Client: The target is the BD-FAE-like domain-containing protein from Enterococcus: MKILPITMEDTQNKLTVHAMGYVMDTIPEIDPNRRRPAIIICPGGGYHRLSPRESEPVAIQMLALGYQAFILQYSVDAESFYPKQLFQLAHLIRYVRQHAMEFTVDPEKIVVAGFSAVGHLT

The starting nanobody, numbered sequentially along its chain, is: QLQLVESGGGLVQAGGSLRLSCTASGSIIQMGWFRQGPGKEREFVAVIIVIGGRTYYVDSVKGRFTISRDNAKNTLYLQMNSLKSEDTAVYYCAAFLEDDDDGFYWGKGTRVTVSS

Modelled complex:
Amino acid sequence: MKILPITMEDTQNKLTVHAMGYVMDTIPEIDPNRRRPAIIICPGGGYHRLSPRESEPVAIQMLALGYQAFILQYSVDAESFYPKQLFQLAHLIRYVRQHAMEFTVDPEKIVVAGFSAVGHLT
Amino acid sequence: QLQLVESGGGLVQAGGSLRLSCTASGSIIQMGWFRQGPGKEREFVAVIIVIGGRTYYVDSVKGRFTISRDNAKNTLYLQMNSLKSEDTAVYYCAAFLEDDDDGFYWGKGTRVTVSS
């Protein structure tokens, strides 16, 4: 298992996008071509600040279910609007699809667990 | 190059309805609608996340506006019901592409005028 910090820049919207990847390694002797579905976890269900550490247990549970897991780390900004979180999400979805080989992800099997439903993911 | 073409704007009486459409080409991650009223900054209206089809709205339009997408035609819709004078604005389609390093792409806008 690898824990990978991810950083992306959005110059247009003056945003830095942070995420944490939780990626299981392949076992080439069993299935060298295995690709896992990915889940993108958007912690929290409101306008309050979110801790990535509160979401880590959920990410670990999803790894056990056969997903690669990515936690979106929202900008902690007093002027952040709800649309900034959606811009950050769009960046992470693209990043996971573009790096699907590196993450051993099936780019056609990305799930977003979001916003108002995060508190009941387990 | 992504090309966003909005249509469906016009003049409508308060309480009326309009349907906006926006056609895009390419691989889309996320699409949405923004608007700019007279003398105001551009504001978020609605968005659809292509994967999973989740939708989000600004509070002032919830229950009145519905965003939807036709995946086969790569076309985004905004059904606007129970229109109010404060909905008067230029409405912009926006798209986030998979295959580009840039941010959101914007359409030229379509004008909606709601008369009282």
């Amino acid at each position: 298992m690898k824990i990978l910090p991810i950083t992306m820049e959005d110059t247009q919207n003056k945003l830095t996008v942070h995420a944490m990847g939780y990626v299981m390694d392949t076992i080439p002797e069993i299935d060298p071509n295995r690709r896992r579905p990915a889940i993108i976890i958007c912690p929290g269900g409101g306008y309050h600040r979110l801790s990535p550490r509160e979401s880590e247990p959920v990410a670990i549970q999803m790894l056990a279910l056969g997903y690669q897991a990515f936690i979106l780390q929202y900008s902690v900004d007093a002027e952040s609007f709800y649309p900034k979180q959606l811009f950050q999400l769009a960046h992470l979805i693209r990043y996971v699809r573009q790096h699907a080989m590196e993450f051993t992800v099936d780019p056609e099997k990305i799930v977003v667990a979001g916003f108002s439903a995060v508190g009941h993911l387990t | 190059q992504l090309q966003l073409v909005e249509s469906g704007g016009g003049l409508v009486q308060a309480g009326g309805s309009l349907r906006l459409s926006c056609t895009a080409s390419g691989s889309i991650i996320q699409m949405g609608w923004f608007r700019q009223g007279p003398g105001k900054e551009r504001e978020f209206v609605a968005v659809i996340i292509v994967i999973g089809g989740r939708t989000y709205y600004v509070d002032s339009v919830k229950g009145r506006f519905t965003i939807s997408r036709d995946n086969a035609k790569n076309t985004l819709y905004l059904q606007m019901n129970s229109l109010k004078s404060e909905d008067t604005a230029v409405y912009y389609c926006a798209a986030f592409l998979e295959d580009d390093d840039d941010g959101f792409y914007w359409g030229k806008g379509t004008r909606v005028t709601v008369s009282s």

Consultant: The structures and binding effects are all predictions, so they may be mistaken.

Client: What does I29V/D101Y do in the first round?

Consultant: Predicted affinity decreases sharply. Binder Ile29, in CDR1, rests against Ile93 and Arg94 on a target helix, while binder Asp101 only grazes that arginine. The shorter valine may weaken this packing, but the variant has no reliable placement, so neither replacement can be singled out.

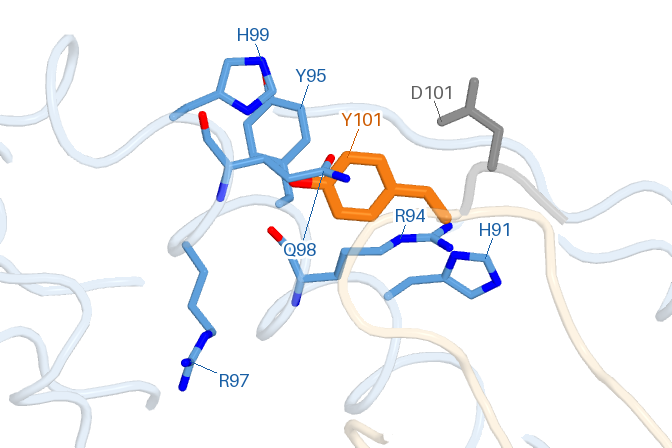
D101Y overlaid on the earlier pose near target Arg94 and Gln98, with the old side chain gray, the new orange and target residues blue. These views use one predicted model apiece and draw its polar contacts as dashes; a bond that most other predictions lack is treated as absent in the text.

Client: How about Q30Y/I49E/R54L?

Consultant: It is a much poorer predicted binder than the start. Binder Gln30 hydrogen-bonds to the backbone of target Leu86; binder Ile49 and Arg54 make only glancing contacts. The new pose is uncertain, though tyrosine could disrupt that bond, and glutamate would bring charge near the target's hydrophobic Leu89 and Ile93.

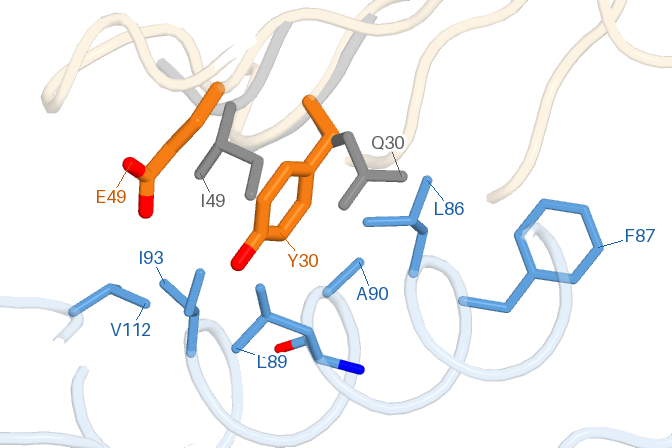
Q30Y/I49E overlaid on the earlier pose near target Leu86, Leu89 and Ile93.

Client: And I51L/F104I?

Consultant: Predicted affinity is lower. Binder Ile51 in CDR2 contacts target Arg97 and Ile110, and Phe104 in CDR3 lies against target Phe87. Both replacements stay hydrophobic, so shape or aromatic contact may matter, though there is no dependable pose to check.

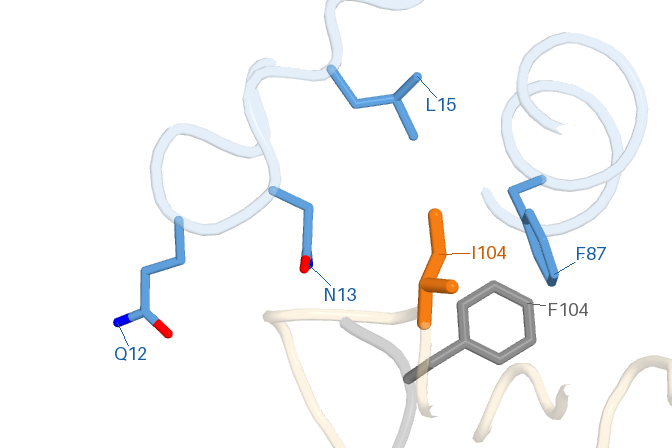
F104I beside target Gln12, Asn13 and Phe87.

Client: What follows from I51T/F96S/D100A?

Consultant: Predicted affinity is far lower. Binder Phe96 covers target Ala90, His91 and Arg94, and binder Asp100 has a backbone hydrogen bond with that arginine. No convincing complex emerges; small polar residues at binder positions 51 and 96 plausibly give up too much packing.

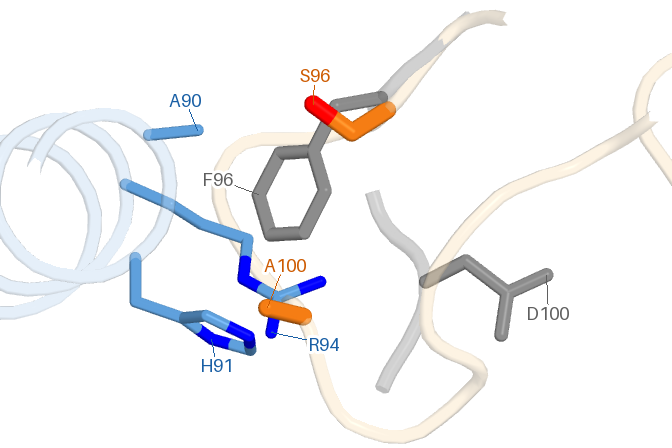
F96S/D100A overlaid on the earlier pose near target Ala90, His91 and Arg94.

Client: What about I51V/F96L/E98D?

Consultant: This is a far poorer predicted binder, with no trustworthy pose. All three side chains shrink. Binder Glu98 forms a salt bridge with target Arg97, which aspartate may struggle to reach, but its effect cannot be separated from the others.

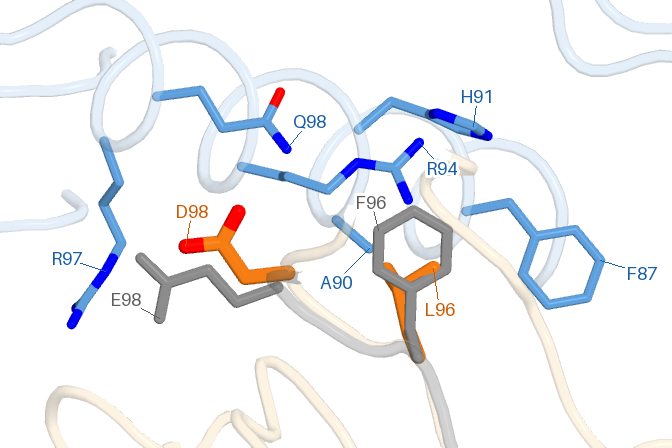
F96L/E98D overlaid on the earlier pose near target His91, Arg94 and Arg97.

Client: How does I29V/L97I/G103R fare?

Consultant: Predicted affinity decreases greatly, and placement is unreliable. Binder Leu97 has a backbone hydrogen bond with target Arg94, and binder Gly103 skims target Gln12. Branching near the backbone or losing glycine could distort CDR3. I29V recurs, but never alone.

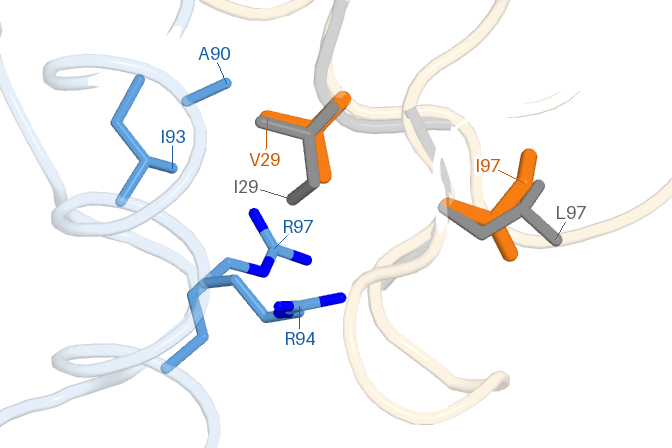
I29V/L97I overlaid on the earlier pose near target Ile93 and Arg94.

Client: And F96L/D102G?

Consultant: It is a better predicted binder and becomes the running best. Binder Leu96 touches the same helix residues as phenylalanine, and Gly102 keeps the backbone bond with target Arg94. Binder Ile51 gains target Ile93, and binder Asp100 adds a backbone bond with target Gln98. Binder Phe104 switches its backbone bond from target Gln12 to Asp10, while binder Phe44 loses target Leu86. CDR3 may settle more comfortably, through either replacement or both.

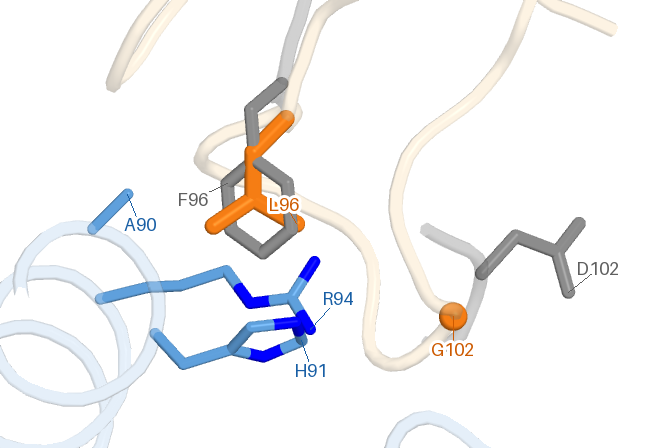
F96L/D102G beside target Ala90, His91 and Arg94.

Client: What does Y56K/L97D do on that background?

Consultant: Predicted affinity is much lower. Binder Tyr56 leans on target Leu86, a hydrophobic surface probably ill suited to lysine. Aspartate might also unsettle binder position 97's backbone bond with target Arg94. Without a reliable pose, both ideas are tentative.

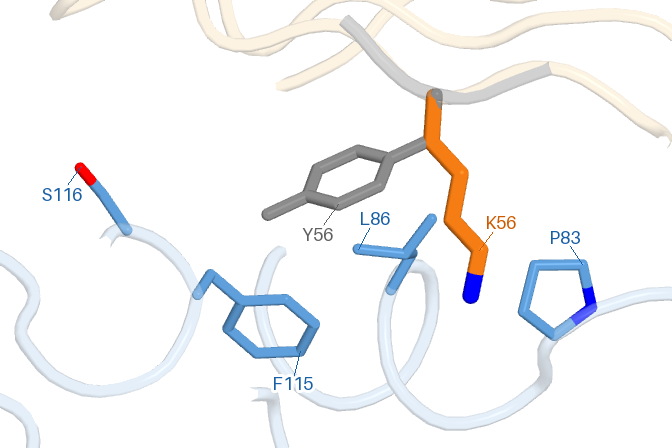
Y56K overlaid on the earlier pose near target Leu86 and Phe115.

Client: How about L96I/E98H/F104W?

Consultant: That gives a much poorer predicted binder, with no settled placement. Histidine removes the negative charge facing target Arg97. Binder Leu96 and Phe104 both fit against target Ala90 and His91, where different branching and a larger ring may cause crowding.

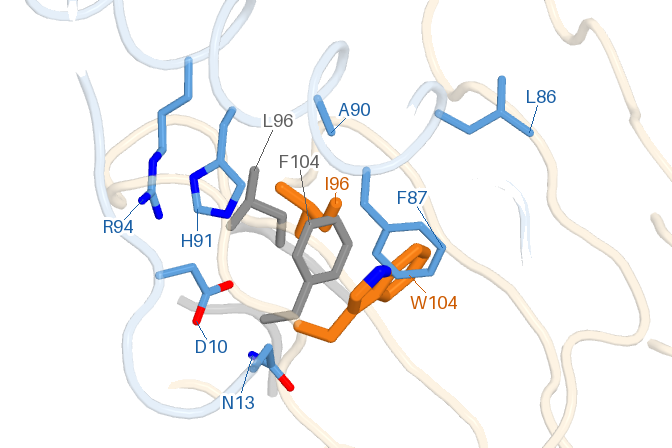
L96I/F104W overlaid on the earlier pose near target Phe87, Ala90 and His91.

Client: What comes of M31E/G52L/L96F?

Consultant: Predicted affinity increases, and all three carry forward. Binder Leu52 reaches Val112 on a target strand, where glycine had no lasting contact. Binder Arg54 gains a bond to that valine's backbone, and binder Asp100 a salt bridge with target Arg94. Binder position 31 makes no steady contact either way, and 96 keeps its partners, although Phe104 loses target Asp10, Asn13 and His91. The added hydrophobic contact is a plausible cause, but is not isolated.

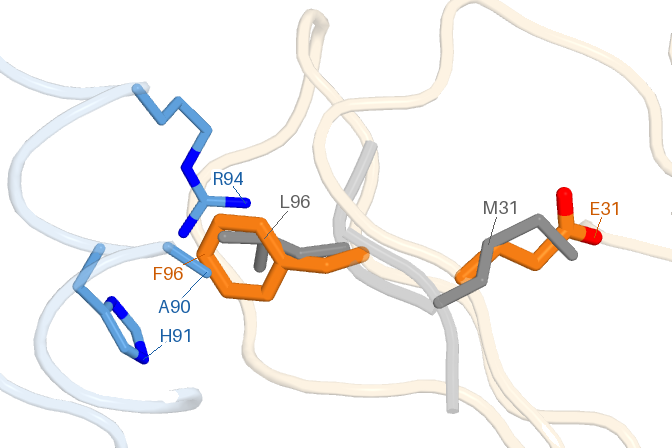
M31E/L96F shown with target Ala90, His91 and Arg94.

Client: And T55I/L97Y?

Consultant: Predicted affinity is about the same, so the running best stays. Binder position 55 loses a hydrogen bond to target Thr122, while binder Tyr97 preserves the backbone bond with target Arg94. Binder Trp106 picks up target Asn13 and Phe87, perhaps offsetting the loss.

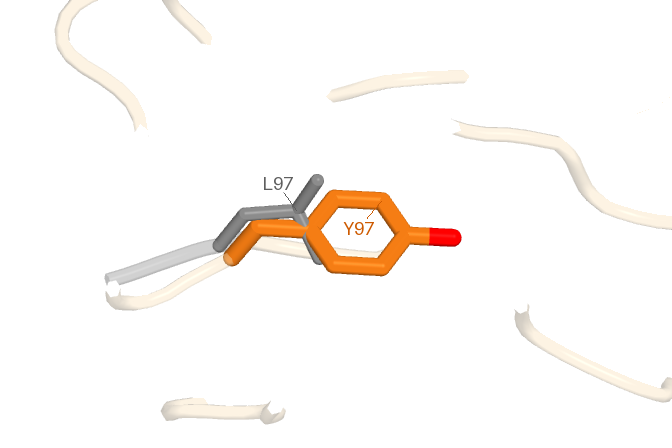
L97Y, with no target residue near enough to draw.

Client: What about F96H/L97W?

Consultant: It is a poorer predicted binder. Both positions keep their contacts, but binder Asp100 loses its salt bridge with target Arg94 and its bond with target Gln98, and binder Phe44 leaves target Pro83. Gains elsewhere apparently fall short. Polar histidine may suit target Ala90 less well, or tryptophan may shift the loop.

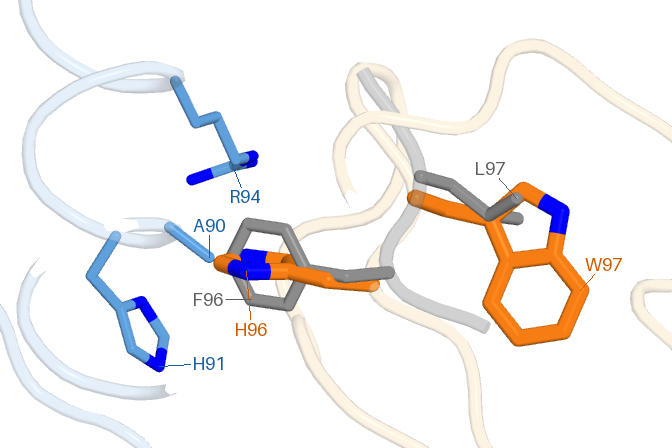
F96H/L97W beside target Ala90, His91 and Arg94.

Client: How does F96L/G102S compare?

Consultant: Predicted affinity is higher, making this the running best. Both positions retain their contacts, while binder Phe104 regains backbone bonds with target Asp10 and Asn13 and packing against target His91. Those disappeared in the round containing L96F, suggesting that the smaller leucine leaves Phe104 room to settle. Serine may contribute too.

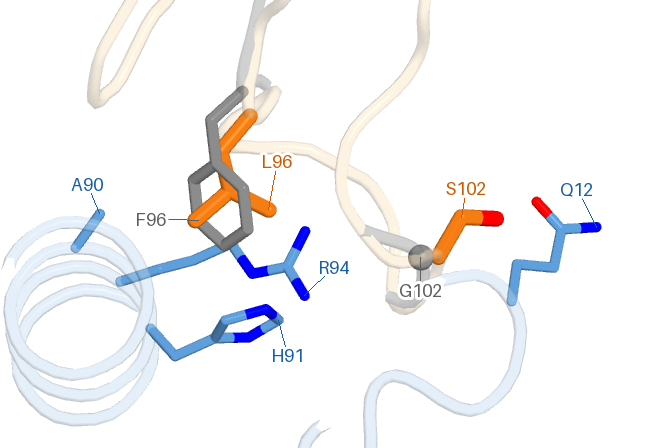
F96L/G102S beside target Gln12, His91 and Arg94.

Client: What happens with T55R/D100K/G103A?

Consultant: Predicted affinity decreases. Binder Asp100 had backbone bonds with target Arg94 and Gln98, plus a salt bridge to the arginine; lysine merely brushes it. Placing like charges together probably outweighs the new contacts of binder Arg55 with target Thr122 and binder Ala103 with target Gln12.

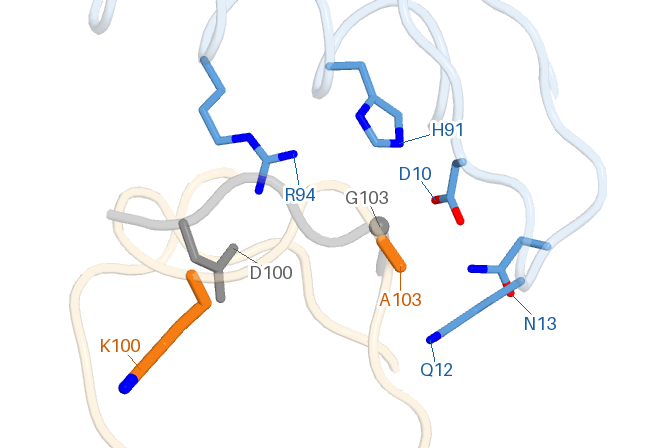
D100K/G103A beside target Gln12, His91 and Arg94.

Client: And L52P/R54S?

Consultant: Predicted affinity is far lower. Both holds on target Val112 vanish: binder Leu52's packing and Arg54's hydrogen bond. Proline only grazes target Ile110, and serine makes no steady contact. This strand appears important, though proline could also bend CDR2.

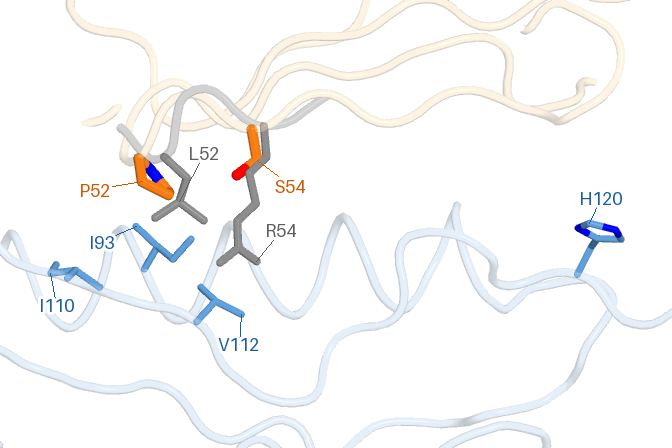
L52P/R54S beside target Ile110 and Val112.

Client: What does D101Q/F104M give?

Consultant: A poorer predicted binder. Binder Gln101 gains a hydrogen bond to target Gln98, which aspartate hardly touched. However, binder Met104 keeps only target Asp10 and Phe87, losing Asn13, Ala90 and His91. A flat ring probably fills this space better than a flexible chain.

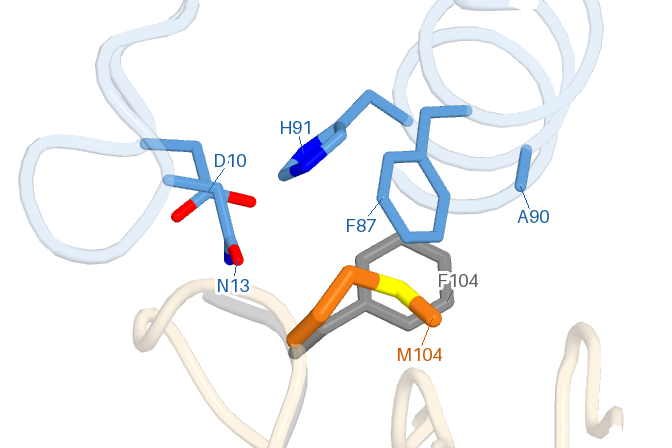
F104M beside target Asp10, Phe87 and His91.

Client: How about Q30M/E31M/S102G?

Consultant: Predicted affinity is essentially unchanged, and these are not kept. Binder Met30 trades the bond to target Leu86 for packing against target Phe87, possibly an even exchange. Binder position 31 still lacks steady contact, and Gly102 retains the backbone bond with target Arg94.

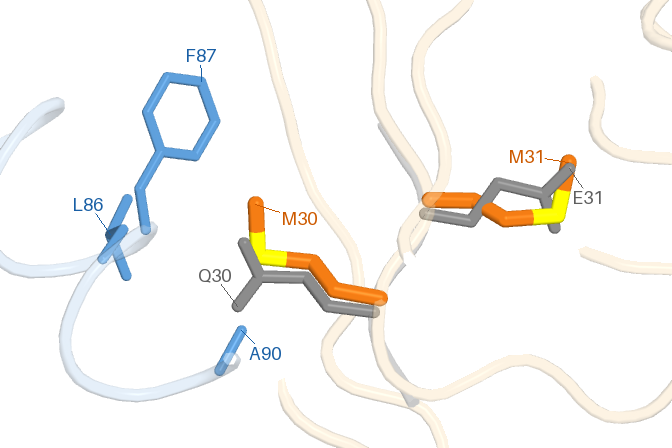
Q30M/E31M shown with target Leu86, Phe87 and Ala90.

Client: Which design ranks highest overall?

Consultant: The one carrying M31E/G52L/F96L/D102S, a far better predicted binder than the start, with a confidently modelled interface: QLQLVESGGGLVQAGGSLRLSCTASGSIIQEGWFRQGPGKEREFVAVIIVILGRTYYVDSVKGRFTISRDNAKNTLYLQMNSLKSEDTAVYYCAALLEDDDSGFYWGKGTRVTVSS

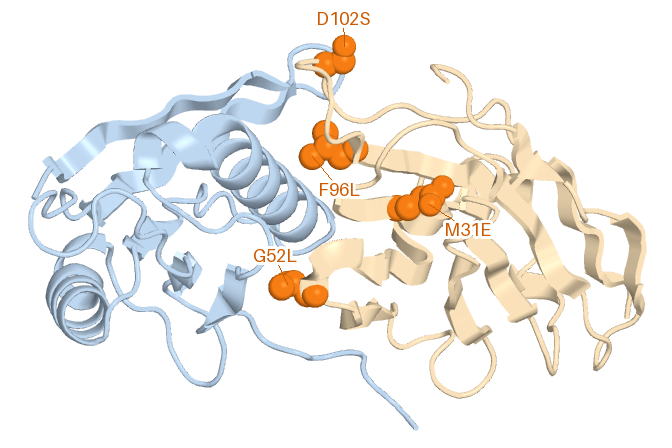
The whole final complex, with the target pale blue, the binder pale orange and side chains differing from the start as orange spheres.

Client: So what does this target want from a binder?

Consultant: The predictions favor hydrophobic cover along the target helix from Leu86 to Arg94, supplied by binder Ile29, Leu96 and aromatic Phe104, alongside Phe34, Phe44, Val47 and Tyr56. They favor acidic binder Glu98 and Asp100 opposite target Arg97 and Arg94, and binder Leu52 and Arg54 for packing and hydrogen bonding at target Val112. Binder positions 97 and 102 bond through the backbone and allow some variety.

On the binder, the predictions argue against losing those acids or the rings at 56 and 104, placing charge or small polar residues against hydrophobic patches, and pairing proline at 52 with serine at 54. Since replacements always come in groups, each single-position preference remains an inference.